# Designing a minibinder for transcriptional coactivator p15

The target is bacterial transcriptional coactivator p15.

Target sequence: MRKSEVPMVVGQVERNEAEVLRISTEEFKGRAYVDVRIYFADNEGEWKPTKKGVTINPDKVDQVIELLREAQEKLKG

Starting binder: SKLTKEEKIELKAKKIADKFEKTLEKIVKEAKKENLSVSEVKKIFKSVVSSYDRKLDKAEKSEDDIKVAKKVRGVRGQMVDDQLEVLKKLLQ

Computed backbone of the complex, before any changes:
Amino acid sequence: MRKSEVPMVVGQVERNEAEVLRISTEEFKGRAYVDVRIYFADNEGEWKPTKKGVTINPDKVDQVIELLREAQEKLKG
Amino acid sequence: SKLTKEEKIELKAKKIADKFEKTLEKIVKEAKKENLSVSEVKKIFKSVVSSYDRKLDKAEKSEDDIKVAKKVRGVRGQMVDDQLEVLKKLLQ
């Protein structure tokens, strides 16, 4: 189900001093998707997208979350 | 008036996405005529996706081109799924 409030930067997670992993909701051609992508700060401090990223269909987001949680649990133990 | 940078990106992405979608539609129509299975069409679709992805990857040089590719890649899976559903209905 498509969200009416797109595009939206949901949040960013620091990757290193120069990069963040950004999660956003996007819309194009009447279809919504989630973008997970590395952004790099330019010389003016503005975040710019890189080629490094993936898009996720909305109906697959729950599965991705579950797999990430499973990965997290394996690293704990 | 003059198109903004974002409007140019949107238009370019739309042209690529529309062409991709039309290609899938043609394949569905031909698959119906030749009585191809959903599995066979999935293989053909994978080849088309790969070809388009390679073109996007080569074209992805500037920030604007990255944004174009992001949009096209963001919806291609749904377009593939939609066309597979069209085929399934045509074959039942």
């Amino acid at each position: 189900m498509r969200k009416s409030e797109v595009p939206m930067v949901v949040g960013q997670v620091e990757r290193n001093e120069a990069e963040v992993l950004r999660i956003s909701t996007e819309e194009f051609k009447g279809r919504a998707y989630v973008d997970v992508r590395i952004y790099f700060a330019d010389n003016e401090g503005e975040w710019k997208p890189t080629k490094k990223g993936v898009t996720i269909n909305p109906d697959k987001v729950d599965q991705v979350i579950e797999l990430l949680r499973e990965a997290q649990e394996k690293l704990k133990g | 008036s003059k198109l903004t940078k974002e409007e140019k990106i949107e238009l370019k992405a739309k042209k690529i996405a529309d062409k991709f979608e039309k290609t899938l539609e043609k394949i569905v129509k031909e698959a119906k005529k030749e009585n191809l299975s959903v599995s066979e069409v999935k293989k053909i679709f994978k080849s088309v996706v790969s070809s388009y992805d390679r073109k996007l990857d080569k074209a992805e040089k500037s920030e604007d081109d990255i944004k174009v590719a992001k949009k096209v890649r963001g919806v291609r899976g749904q377009m593939v799924d939609d066309q597979l559903e069209v085929l399934k209905k045509l074959l039942q």

All structures and binding outcomes here are computed estimates, untested by experiment.

## Around target F28 and P49

Trial 1 makes the binder changes A13K, I66V, K71R and V72L. A13 and K71 rest on target F28, V72 grazes it, and I66 lies against target P49, T50 and K51. Might this variant bind more poorly?

Prediction: Yes, far more poorly than the start. No reliable pose emerges, so contacts cannot explain why.

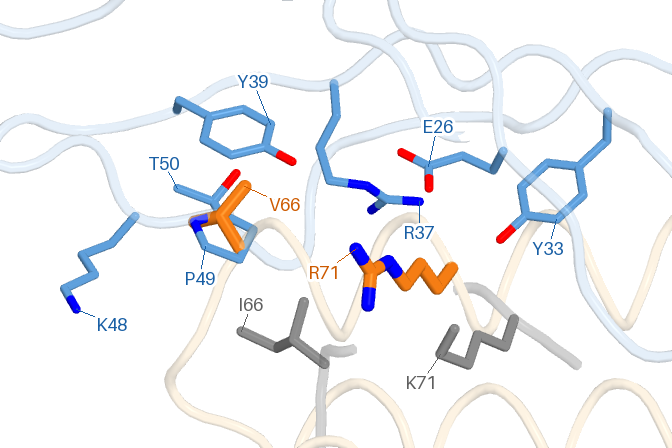
I66V and K71R overlaid on the earlier pose near target Y33 and P49, with old side chains gray, new ones orange and target residues blue. The close-ups each come from a single predicted structure, whose polar contacts are dashed; the description keeps to bonds found in a majority of the models.

Trial 2 tries E10W, I66N, K67W and D82W. E10 touches target F28, I66 and K67 meet target P49, and D82 pairs with target R31. Does the association become less stable?

Prediction: Yes, much less stable, with no dependable pose. Three tryptophans may be too bulky.

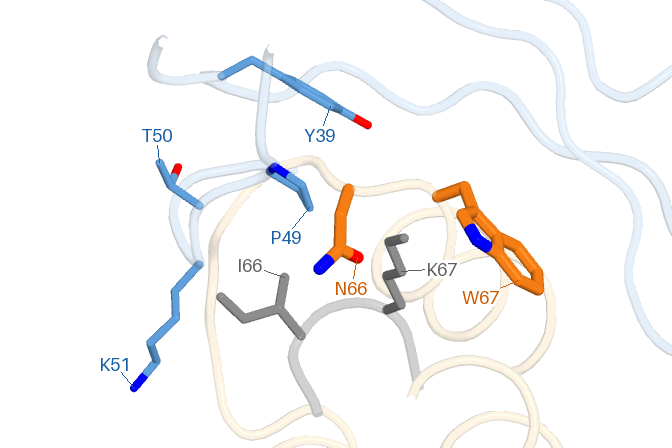
I66N and K67W overlaid on the earlier pose near target P49 and K51.

Trial 3 combines A17V, E60R, E63L and K70I. A17 touches target F28 and K29, and E60 target K51. Salt bridges join E63 to target K48, and K70 to target E26 and D35. Keep it or drop it?

Prediction: Drop it; binding suffers greatly. The pose is uncertain, possibly because those bridges are gone.

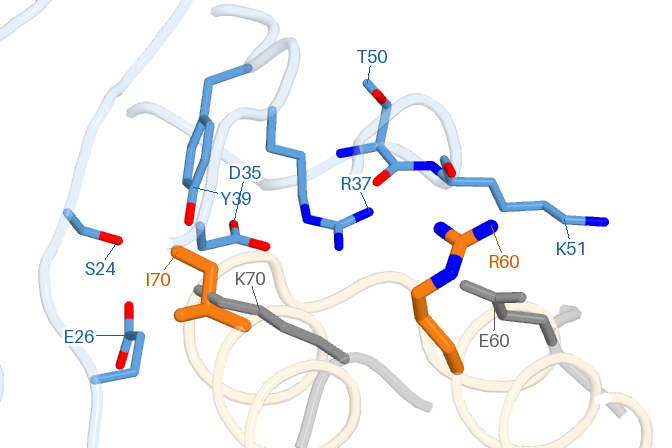
K70I and E60R overlaid on the earlier pose near target D35 and K51.

Trial 4 brings E10K, K70Q, Q78I and D82E. E10 meets target F28, K70 sits near target R37 as well as its acidic partners, and Q78 and D82 contact target R31. How does affinity compare?

Prediction: It outperforms the start and becomes the current lead. Q70 hydrogen-bonds to target Y33, and I78 reaches target N57 and P58. E82 keeps the salt bridge, while K10 only brushes target F28. Less repulsion from target R37 and added nonpolar packing may both help.

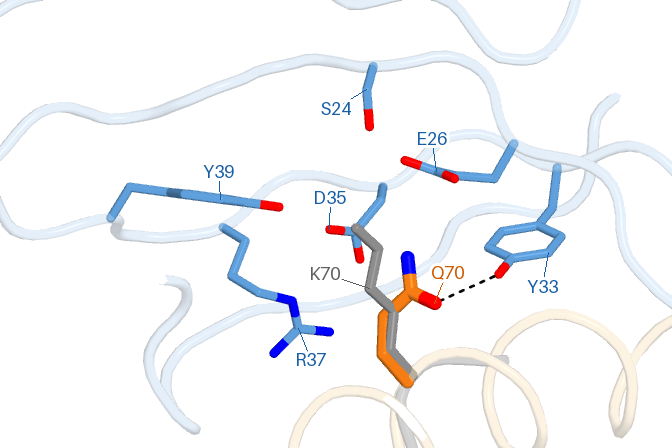
K70Q among target Y33, D35 and R37.

## The target's F28–Y33 stretch

Trial 5 adds K14E, V49A, K55V and R76M. K14 now skims target F28; the others make no lasting target contact. Should we expect poorer binding?

Prediction: No, it should bind better, and it becomes the current lead. E14 settles against target F28, though binder E21 loses its bridge to target K29. The closer packing may help, as may the changes outside the interface.

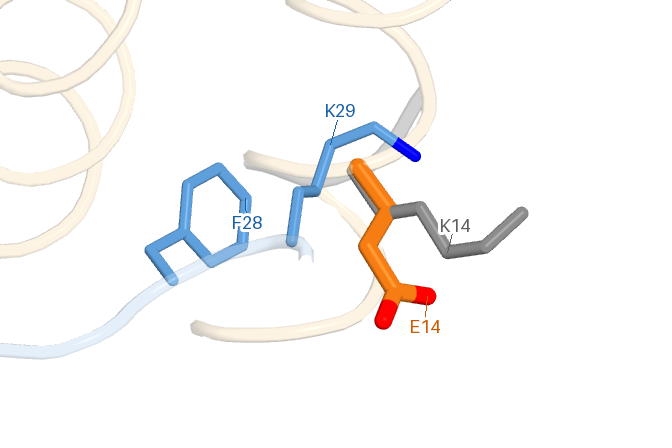
K14E beside target F28 and K29.

Trial 6 tests K10D, E21D, Q70S and G74L. K10 grazes target F28, E21 pairs with target R31, Q70 hydrogen-bonds to target Y33 and D35, and G74 brushes target Y33 and T55. Is the complex destabilized?

Prediction: Yes, severely, leaving no credible pose. Leucine may not fit where glycine sits.

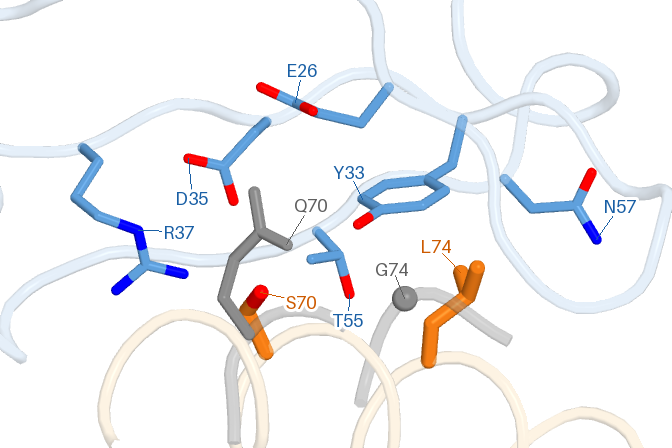
Q70S and G74L near target Y33, D35 and T55.

Trial 7 makes A13G, E14K, A17V and D18E. The first three positions rest on target F28, while D18 pairs with target K29. Would you keep this variant?

Prediction: Drop it; binding is far weaker and the pose unresolved. Glycine could loosen the first helix, and valine could crowd the target.

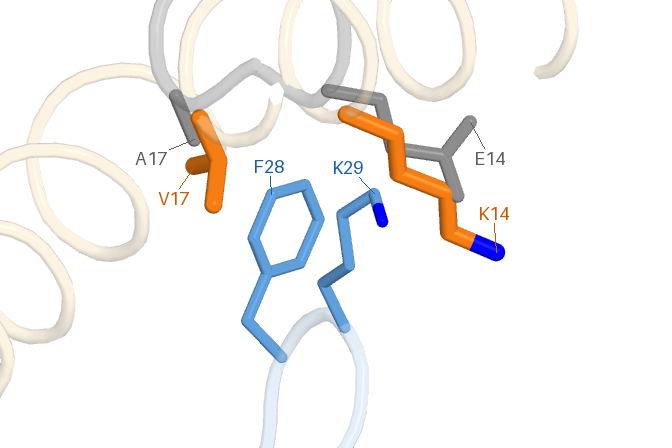
A17V and E14K beside target F28 and K29.

## The target's strands and P58

Trial 8 introduces A49T, Q70A, I78Q and L87Y. Q70 bonds to target Y33 and D35, I78 lies against target R31, N57 and P58, and the others lack steady target contacts. How does it measure up to the current lead?

Prediction: It falls short. A70 cannot make those hydrogen bonds, and Q78 bonds to the backbone of target A32 but leaves target P58. Either loss could matter.

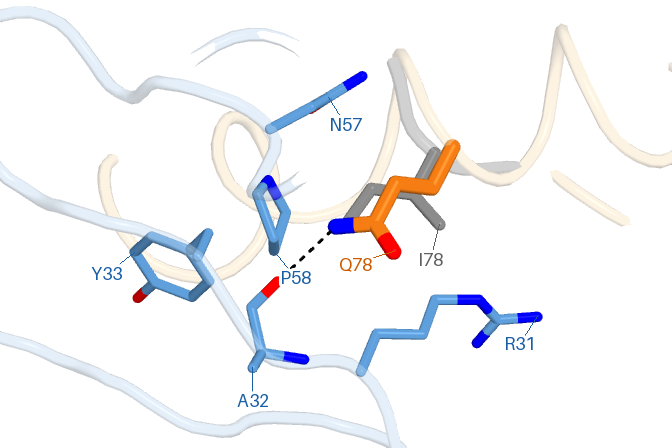
I78Q near target R31, A32 and P58.

Trial 9 tries E14Y, K71I, V72Q and I78M. E14, K71 and, faintly, V72 touch target F28, while I78 reaches target P58. Might binding weaken?

Prediction: Yes, poorer binding is expected. Y14 gains contact with target K29 as binder A17, D18 and M79 lose theirs. M78 misses target P58, again suggesting that branched isoleucine suits this spot.

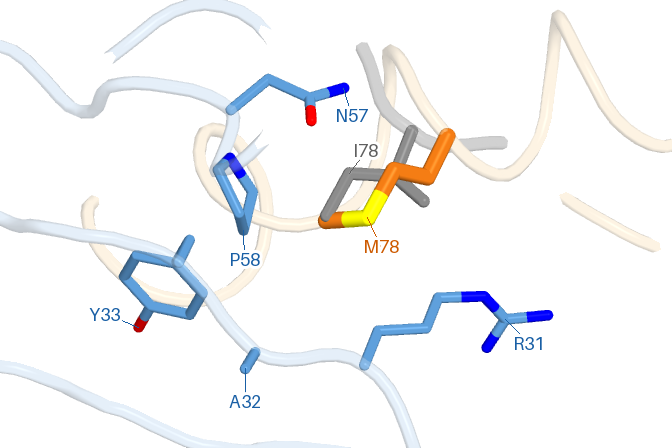
I78M near target R31, N57 and P58.

Trial 10 combines E14G, E63R and Q70E. E14 meets target F28, E63 bridges to target K48, and Q70 bonds to target Y33 and D35. Does the association lose stability?

Prediction: Yes, it becomes less stable. G14 makes little contact, and R63 shifts to target F40. E70 still bonds to target Y33 but puts negative charge beside target E26 and D35, a likely cost.

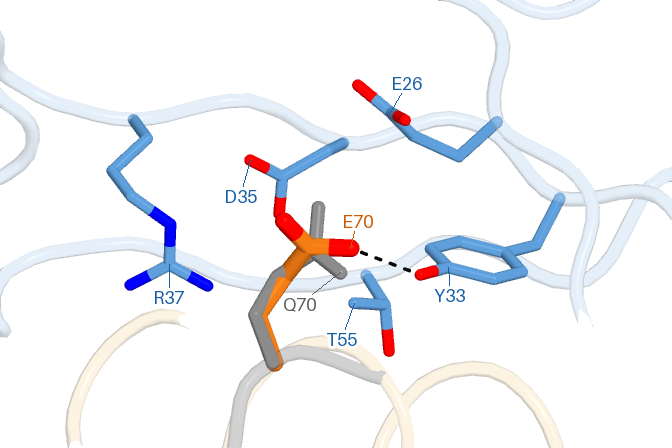
Q70E among target E26, Y33 and D35.

## The target's K29 and K51 loops

Trial 11 brings E14Y, A17F, E60R and E63K. E14 and A17 sit on target F28, E60 on target K51, and E63 on target K48 and P49. Is it one to keep?

Prediction: Drop it; binding suffers badly. Both new rings contact target F28 and K29, but R60 approaches positive target R37, and the bridges to target K48 and K51 disappear. Reversing charges near this basic patch probably hurts.

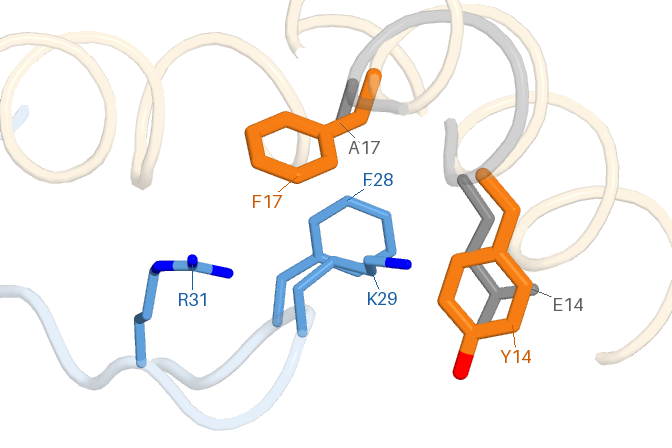
A17F and E14Y near target F28, K29 and R31.

Trial 12 makes K2N, S39E, K71L and V80I. Only K71 has a steady partner, target F28. How does affinity compare with the current lead's?

Prediction: It matches closely, so the lead stays. L71 touches target E26 and F28, suggesting that this position needs no positive charge.

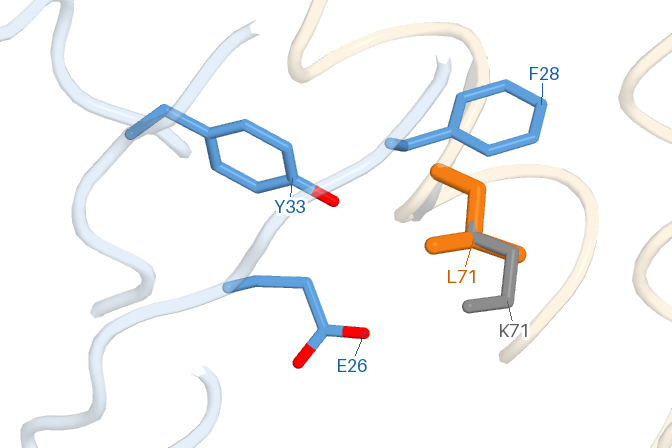
K71L beside target E26, F28 and Y33.

Trial 13 tests E14Q, E60R, Q70H and E82D, at positions touching target F28, K51, Y33 and R31, respectively. Might this bind more poorly?

Prediction: Yes, far more poorly. H70 lies against target R37 and P49 without glutamine's hydrogen bonds, R60 disengages, and binder E63 loses its packing. These losses seem to outweigh a new bridge from binder D53 to target K51.

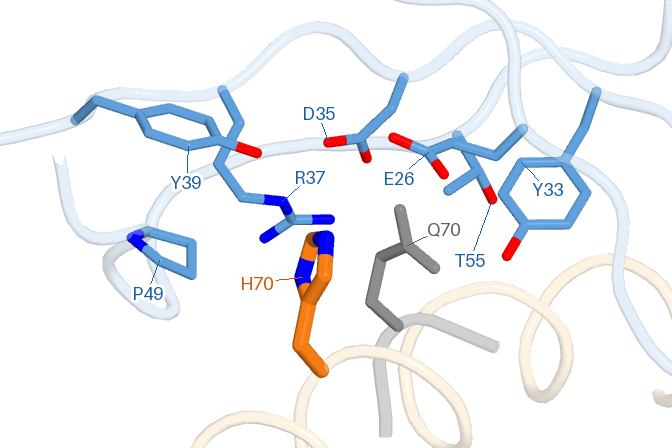
Q70H near target Y33, R37 and P49.

Trial 14 introduces E14D, A17R, D18A and E21G. E14 and A17 contact target F28, while D18 and E21 bridge to target K29 and R31, respectively. Is the complex less stable?

Prediction: Yes, by a wide margin. D14 pairs with target K29, but both original bridges vanish and R17 sits near target R31. The helix probably complements these positive charges less well.

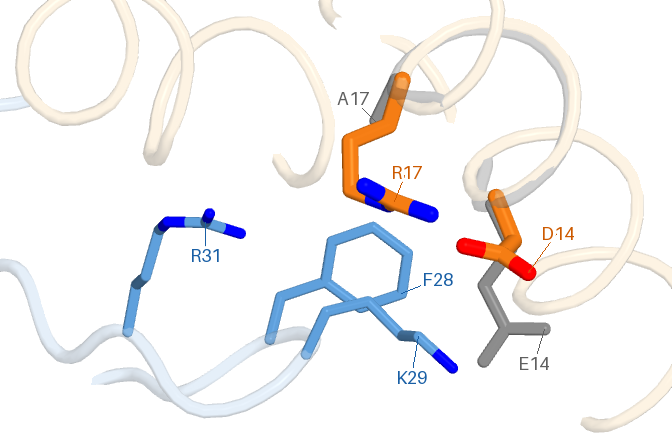
A17R and E14D near target F28, K29 and R31.

Trial 15 tries A13T, E60L, E63D and D81G, where the old residues meet target F28, K51, K48 and N57, respectively. Keep or drop?

Prediction: Drop it; binding falls steeply. Without a trustworthy pose, the cause remains unclear.

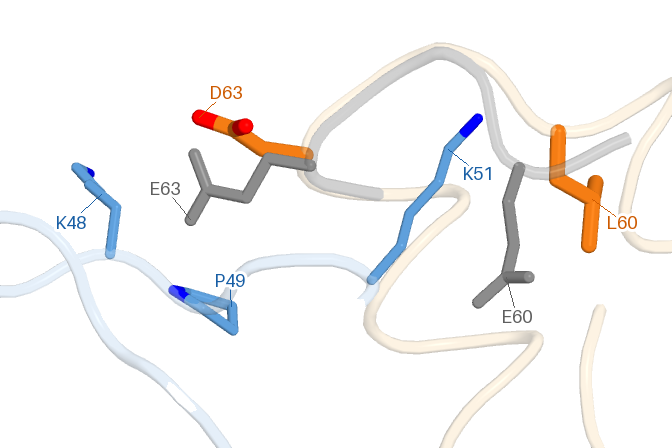
E63D and E60L near target K48, P49 and K51.

## Around target R31

Trial 16 combines E21Q, D57Q and E82G. E21 and E82 form salt bridges with target R31, and D57 with target K51. Where does its affinity stand?

Prediction: Far below the current lead's. None of the replacements holds a steady contact, and binder I78 leaves target P58. Together, these acids appear to anchor the binder.

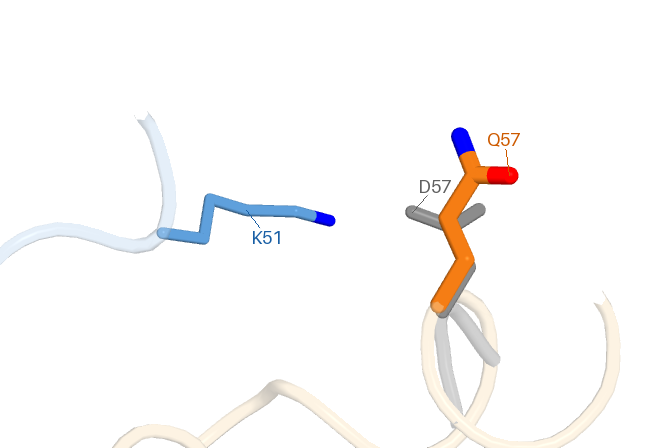
D57Q beside target K51.

Trial 17 makes K71H, V75F and M79W. K71 touches target F28, V75 target F28, R31 and Y33, and M79 target K29 and R31. Should binding be poorer?

Prediction: No, it should improve, making this the current lead. H71 hydrogen-bonds to target Y33, F75 covers target F28, K29 and R31, and W79 rests on target R31. Binder E21 switches its bridge to target K29. The rings plausibly suit the flat faces of phenylalanine and arginine, though no single change can take the credit.

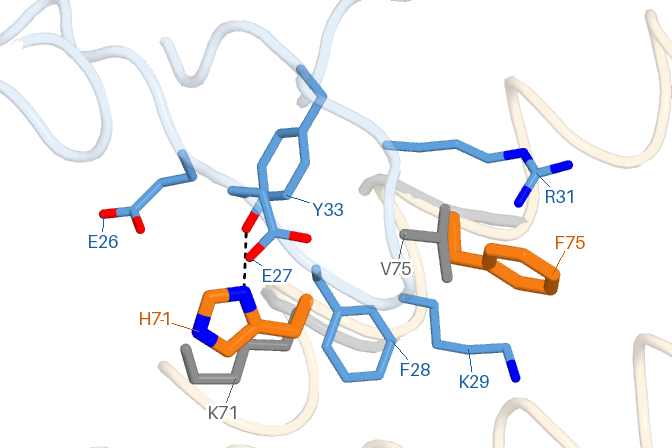
V75F and K71H near target F28, R31 and Y33.

## What this target wants

The best design comes from trial 17, retains the changes from trials 4 and 5, and is predicted to bind far better than the start.

Final binder: SKLTKEEKIKLKAEKIADKFEKTLEKIVKEAKKENLSVSEVKKIFKSVASSYDRVLDKAEKSEDDIKVAQHVRGFMGIWVDEQLEVLKKLLQ

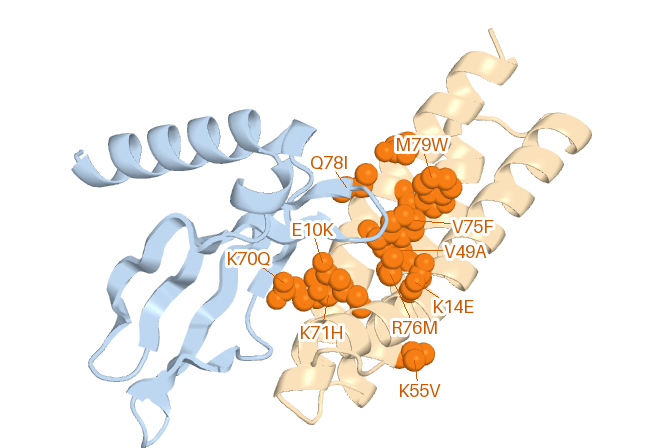
The final complex, with the target pale blue, the binder pale orange and side chains that differ from the start as orange spheres.

Because changes come in groups, each position's role is an inference. On the binder's third helix, the predictions favor neutral, hydrogen-bonding glutamine at 70, facing the mixed charges of target D35 and R37. They also favor isoleucine at 78, reaching target P58, and rings at 71, 75 and 79, around target F28 and R31.

They favor keeping the binder's acids too: D18, E21 and E82 toward target K29 and R31, and D57, E60 and E63 toward target K48 and K51. Small A13 and A17, along with E14, suit target F28, while nonpolar I66 suits target P49.

The patterns to avoid, each found in variants predicted to bind worse, are removing or reversing those acidic charges, enlarging binder positions 13, 17 or 74, and placing a short or charged side chain at 70.